Redesigning a minibinder against a Desulfarculaceae phosphohydrolase

The target is a phosphohydrolase from Desulfarculaceae, or possibly one domain of it: MAEPYLGFRPDTPLPSVDQIRELWDEFAMLDNIREHSLVVCGVALRLADWLSESGLGLNRRAVEAGALLHDIAKTMCLGQKCRHDLEGGRIMQEMGYGELAYLVSNHVLLPPEQPLDETMVVNYADKRVTHDQLVSLPERFAYITQRYGRGDPALEARIALGLERARQAESLIFTHIDHGRAPADLTPRTVTL

The starting binder is: MRRLTPRARRLYEAVLRQLAKIAKDDEFAEKAKRFERNDGSAKASNAIIQALVDKLGDKVQDF

Folding the sequences together gives this model.
Amino acid sequence: MAEPYLGFRPDTPLPSVDQIRELWDEFAMLDNIREHSLVVCGVALRLADWLSESGLGLNRRAVEAGALLHDIAKTMCLGQKCRHDLEGGRIMQEMGYGELAYLVSNHVLLPPEQPLDETMVVNYADKRVTHDQLVSLPERFAYITQRYGRGDPALEARIALGLERARQAESLIFTHIDHGRAPADLTPRTVTL
Amino acid sequence: MRRLTPRARRLYEAVLRQLAKIAKDDEFAEKAKRFERNDGSAKASNAIIQALVDKLGDKVQDF
């Protein structure tokens, strides 16, 4: 039986910044993937800080690690029949980071009815970044559709599902953030590794 | 020039070989072979892989 997902707690085992750098090197993360991950981390941390200011305290180290590691398997999966989200989760599990394994495994398509937690925040932040640029959800999904849709109705329906779940996550997140901050106000924190 | 860890070396080699196969491009296939002679660095490997990804366009998922 698989262990149930328990969420992030203050004492959840998480890799240090130095360990994350070592994992990036060990798994051959390409420079552009590193740059993307740093921007996603900056967006996710901004969101975590805004939520904290509004009374919803997330595990900030988990948000940071999740964002920096969500694409850990992206290089190994280039040009192959490989689910980089699932392979990344496997890597996290093997390293003893079971909560990160859940987050990484589910970062491509947010599970239905995900609570407002670290997993949702990182998933949403990833949908607000194309390459190393902050974008709106419509811009992100228009890029995906143009690049990969190719007139395939089944793929277009899956992309539309992803957009709808990202919009639901955006709505829930910004419902909990104080008045005067909207998705268009988002700017990433600076993250260096 | 700093050498790659054994795992990273195997990953770069495997990715280069796969992308060169998809591209059907002898120049890049030859670059993958030269990686085995320990000429590769992380920086050089990233540059070659990025060039292949750019050339392949929609044949390689990049999101």

All structures and changes in binding described here come from computation, not measurement.

The first design puts tyrosine in place of the binder's Phe63, and predicted affinity turns out essentially unchanged. Phenylalanine, at the end of the binder's tail, rests against target Tyr148 and hydrogen-bonds through its backbone to Lys74. Tyrosine trades these contacts for a backbone bond to target His84, and two hydrogen bonds elsewhere disappear. The starting binder remains the parent, the design on which the next substitution is made.

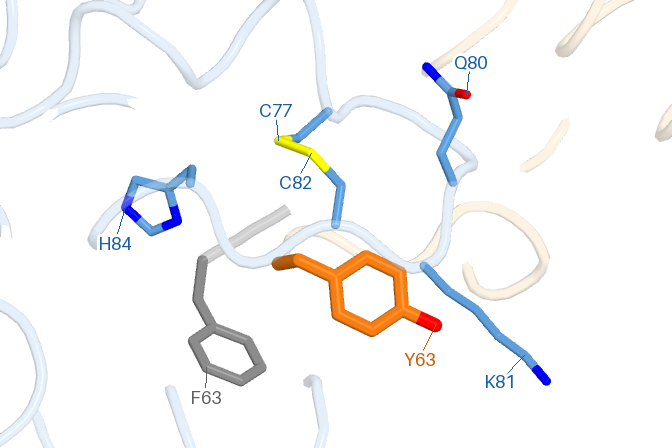
Tyrosine (orange) in place of Phe63 (gray, overlaid on the new pose), with target residues including Cys77, Gln80 and His84 in blue. Each close-up shows one of several predicted models, with close polar atoms joined by dashes; some don't hold up in repeat predictions, and the text doesn't count them.

Arginine in place of Gln18, in helix 1, is predicted to make a tighter binder than the parent. Glutamine touches target Gly79 and hydrogen-bonds to its backbone. Arginine instead bonds to the backbones of target Met76 and Leu78 and lies against Gln80. Its long, positive side chain plausibly suits the carbonyl oxygens exposed where a target helix ends. This design becomes the parent.

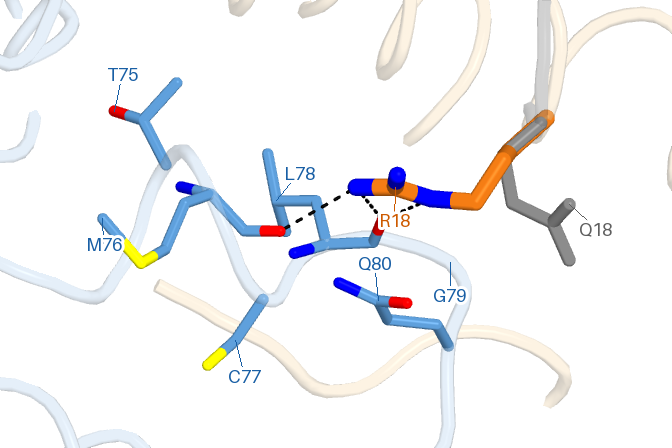
Arginine in place of Gln18, with target residues Thr75 through Gln80.

With histidine in place of Arg7, in helix 1, predicted binding is much weaker than the parent's. Arginine lies against target Glu26 and Phe27 and forms a salt bridge with the glutamate. The variant cannot be placed reliably on the target, but a shorter, mostly neutral histidine would probably lose that bridge.

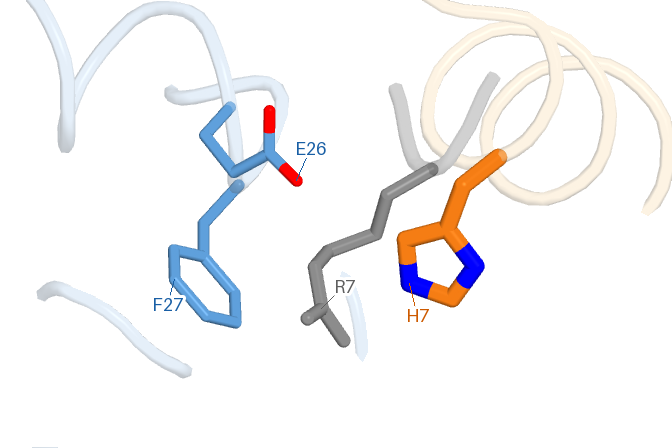
Histidine in place of Arg7, overlaid on the parent's pose, with target Glu26 and Phe27.

Think of glutamate in place of Arg2, in the binder's opening loop, as neutral for predicted binding. Arginine forms a salt bridge with target Asp25, whereas glutamate finds no lasting partner. That bridge appears dispensable in this parent, which is retained.

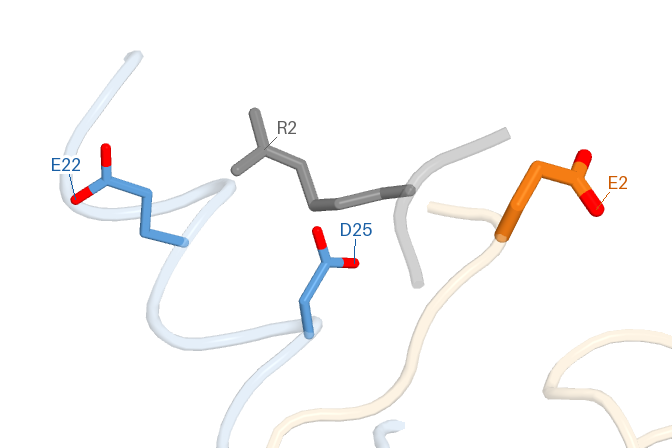
Glutamate in place of Arg2, with target Glu22 and Asp25.

Isoleucine in place of Ala8, in helix 1, leaves the binder's modelled hold far looser. Alanine only grazes target Asp25, Glu26 and Ala28, and no dependable structure emerges for the new complex. Light contact need not mean spare room: a branched side chain may crowd this stretch of the target.

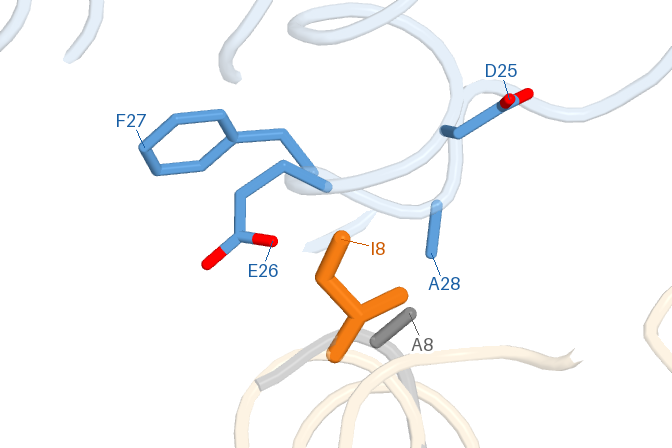
Isoleucine in place of Ala8, overlaid on the parent's pose, with target Asp25 through Ala28.

The next design has aspartate in place of Asn46 and isoleucine in place of Gln50, both in helix 3, and its predicted binding surpasses the parent's. Aspartate preserves asparagine's contacts with target Leu30 and Asp31, including a hydrogen bond to the Asp31 backbone, although it brings two negative charges close. Isoleucine exchanges a hydrogen bond to target Asn32 for packing against it.

Elsewhere, binder Arg2, Arg3 and Val53 gain hydrogen bonds to target Met29, Asp25 and Arg147, respectively. Neither substitution can be credited alone, and both pass into the new parent.

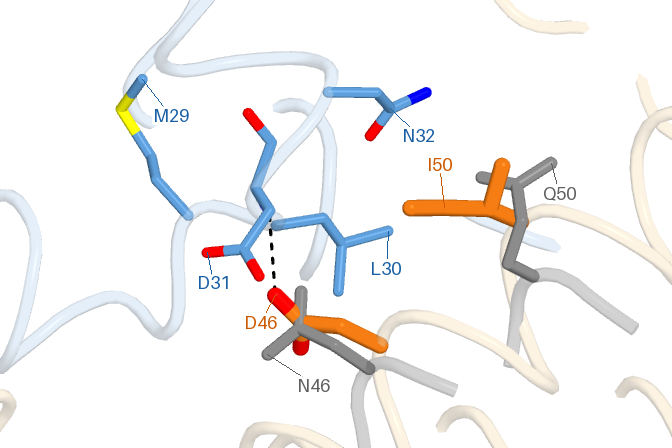
Aspartate in place of Asn46 and isoleucine in place of Gln50, with target Met29 through Asn32.

With serine in place of Asp58, in the tail, computed affinity comes out about the same. Serine keeps aspartate's contact with target Tyr148 but gives up its salt bridge to Arg150, suggesting that this pairing adds little. The parent keeps aspartate.

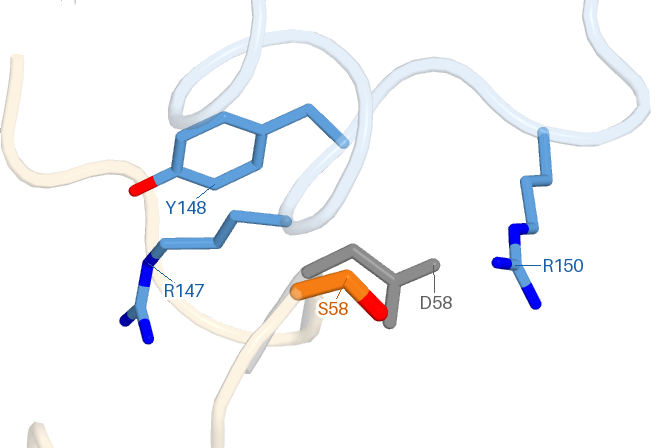
Serine in place of Asp58, with target Arg147, Tyr148 and Arg150.

Glutamine in place of Arg18 is expected to make a looser binder than the parent. The hydrogen bonds to the backbones of target Met76 and Leu78 give way to the original bond to Gly79, and contact with Gln80 vanishes. This reversal supports arginine's value even with helix 3 altered.

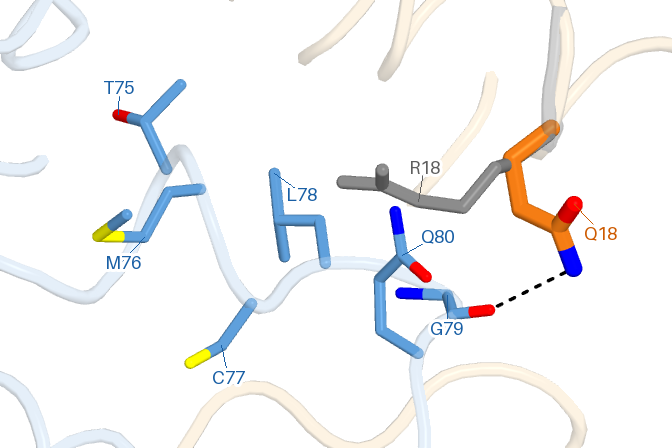
Glutamine in place of Arg18, with target Thr75 through Gln80.

With glutamate in place of both Arg18 and Asp62, expected binding is far weaker, and the binder's position is uncertain. In the parent, the tail's Asp62 forms a salt bridge with target Arg147 and hydrogen bonds with Tyr148 and Lys74. A longer acid might upset that geometry, while glutamate at position 18 cannot donate arginine's hydrogen bonds. Either or both could be responsible.

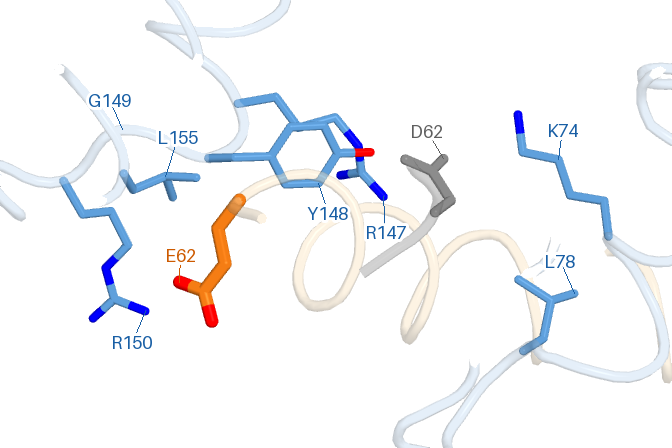
Glutamate in place of Asp62, overlaid on the parent's pose, with target residues including Lys74, Arg147 and Tyr148.

Consider valine in place of Arg18, together with methionine in place of Leu19, a large downgrade to predicted binding. The model offers no trustworthy placement. Valine's side chain cannot hydrogen-bond to target Met76 or Leu78, which is a plausible cause. However, the effect of replacing binder Leu19, which only brushes target Gly79, cannot be separated out.

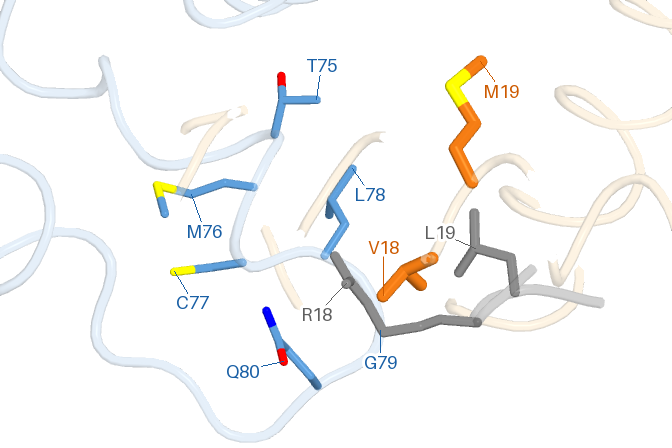
Valine in place of Arg18 and methionine in place of Leu19, overlaid on the parent's pose, with target Thr75 through Gln80.

Proline in place of Ala8 loosens the binder's predicted grip. In this parent alanine sits against target Ala28, while proline only skims that residue, Asp25 and Glu26. Binder Arg2 also loses its contacts with target Met29, Asp31 and Arg34, although the tail gains others. Proline lacks a backbone amide hydrogen and may disturb how the start of helix 1 sits.

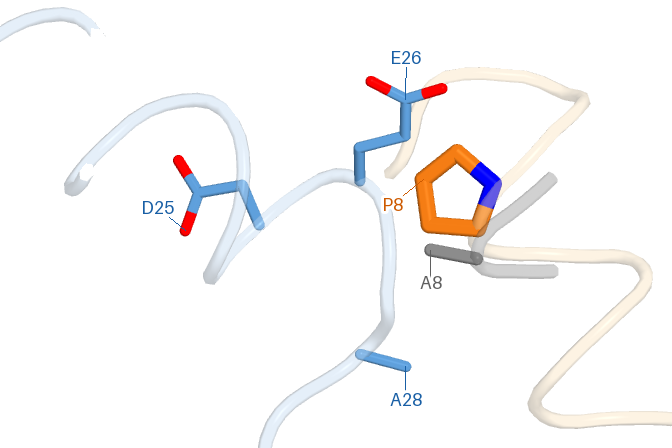
Proline in place of Ala8, with target Asp25, Glu26 and Ala28.

With lysine in place of Arg2 and glycine in place of the binder's own Asp25, predicted affinity turns out much lower. The parent's Arg2 bonds to the backbone of target Met29 and pairs with Asp31, while binder Asp25 has no stable target contact. The new arrangement is unresolved. Lysine may fail to reproduce arginine's bonds, or glycine may destabilize the binder's fold.

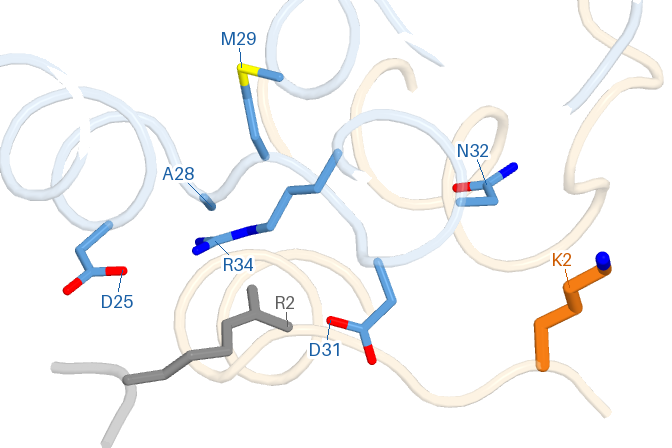
Lysine in place of Arg2, overlaid on the parent's pose, with target residues including Met29, Asp31 and Arg34.

Tyrosine in place of Asp58 and glutamate in place of Val60 are predicted to make a far looser binder, with no reliable bound structure. The parent's Asp58 pairs with target Arg150, and its Val60 lightly touches target Leu78, Gly79, Arg147 and Tyr148. Because serine loses the same salt bridge harmlessly, tyrosine's bulk or glutamate's charge is the likelier cause.

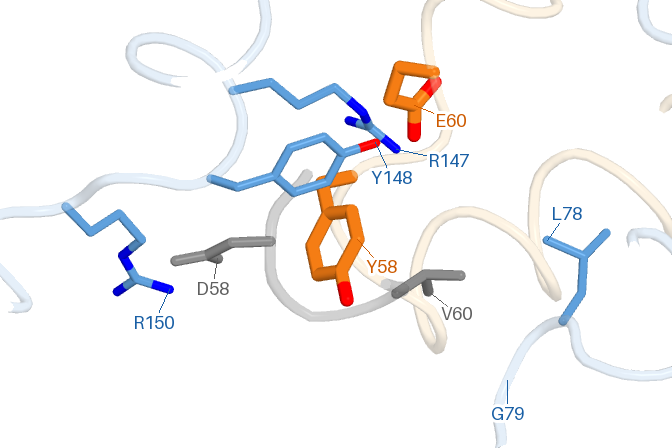
Tyrosine in place of Asp58 and glutamate in place of Val60, overlaid on the parent's pose, with target residues including Leu78, Tyr148 and Arg150.

With leucine in place of Arg18, modelled binding is much weaker. The variant's contacts are uncertain, but this substitution comes alone. It suggests that hydrophobic bulk cannot stand in for arginine's hydrogen bonds to target Met76 and Leu78.

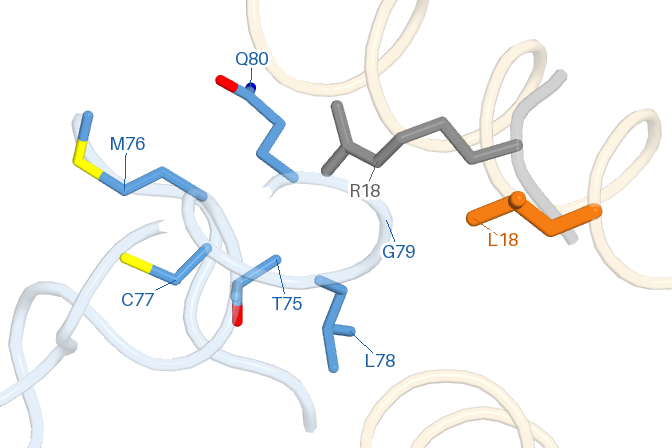
Leucine in place of Arg18, overlaid on the parent's pose, with target Thr75 through Gln80.

Think of phenylalanine in place of Leu19, in helix 1, as a large downgrade to computed binding. Where leucine scarcely reaches target Gly79, the ring presses against both Leu78 and Gly79, and binder Asp62 gains a salt bridge to target Lys74. However, binder Arg2 and Arg3 lose hydrogen bonds to target Met29 and Asp25. The added bulk may shift the binder at its opening loop's expense.

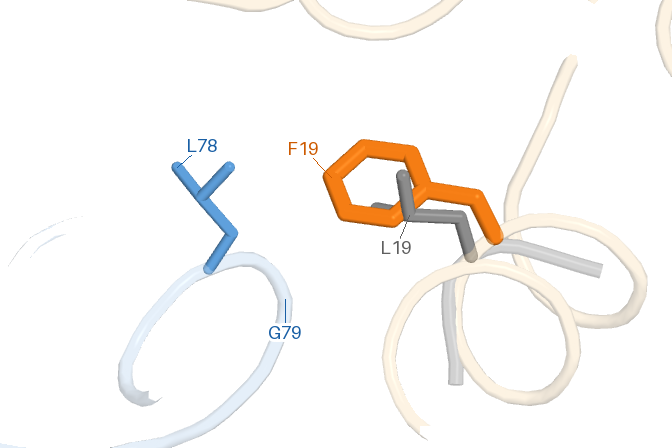
Phenylalanine in place of Leu19, with target Leu78 and Gly79.

Serine in place of Asp62 leaves the predicted hold far looser, and the complex poorly defined. A short, neutral serine cannot form aspartate's salt bridge with target Arg147 and may not reach Tyr148. The same exchange is tolerated at position 58, so an acid's worth seems to depend on its surroundings.

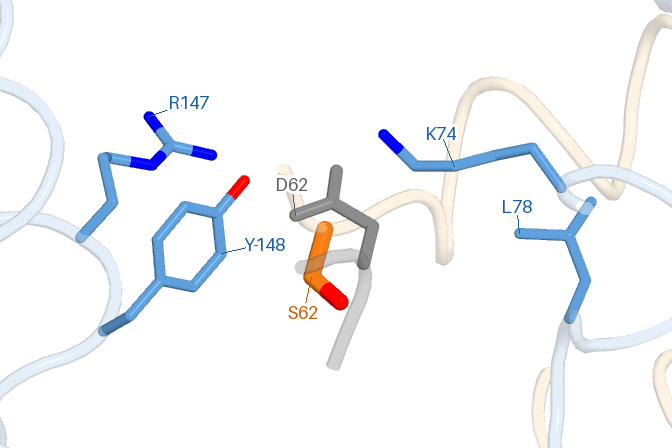
Serine in place of Asp62, with target Lys74, Leu78, Arg147 and Tyr148.

Predicted binding by the design with isoleucine in place of Leu11, in helix 1, exceeds the parent's. Isoleucine retains leucine's contacts with target Phe27, Ala28 and Met76 and adds Thr75, so branching nearer the backbone may fit this largely hydrophobic patch better. Binder Asp54, Val60 and Gln61 gain hydrogen bonds to target Arg147, Gly79 and Tyr148, respectively. Meanwhile, binder Asp58 releases target Arg150, and binder Asp62 loses its bond to target Lys74. The substitution is kept.

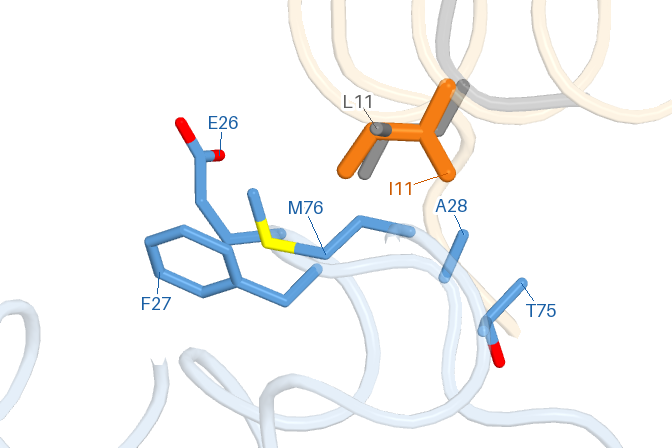
Isoleucine in place of Leu11, with target Glu26, Phe27, Ala28, Thr75 and Met76.

This design is the best overall. It carries Ile11, Arg18, Asp46 and Ile50, has a confidently modelled interface, and is predicted to bind far better than the starting binder.

Its sequence is: MRRLTPRARRIYEAVLRRLAKIAKDDEFAEKAKRFERNDGSAKASDAIIIALVDKLGDKVQDF

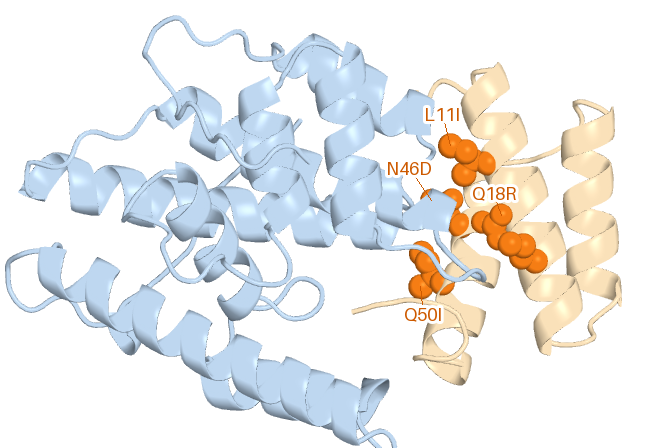
The final complex, with the target pale blue, the binder pale orange and the side chains that differ from the start as orange spheres.

Against this target, the predictions favor a helix 1 with arginine at position 7 to pair with target Glu26, isoleucine at 11 to fit against target Phe27 and Met76, and arginine at 18 to bond to the target backbone at Met76 and Leu78. In helix 3 they favor aspartate at 46 and isoleucine at 50, taken together, beside target Leu30 through Asn32.

The tail lies along target Tyr148 and tolerates serine at 58 or tyrosine at 63. Aspartate at 62 is best retained, although it is not among the final model's steady contacts. The predictions argue against histidine at 7, isoleucine or proline at 8, giving up arginine at 18, and phenylalanine at 19. They also disfavor pairing lysine at 2 with glycine at 25, or tyrosine at 58 with glutamate at 60.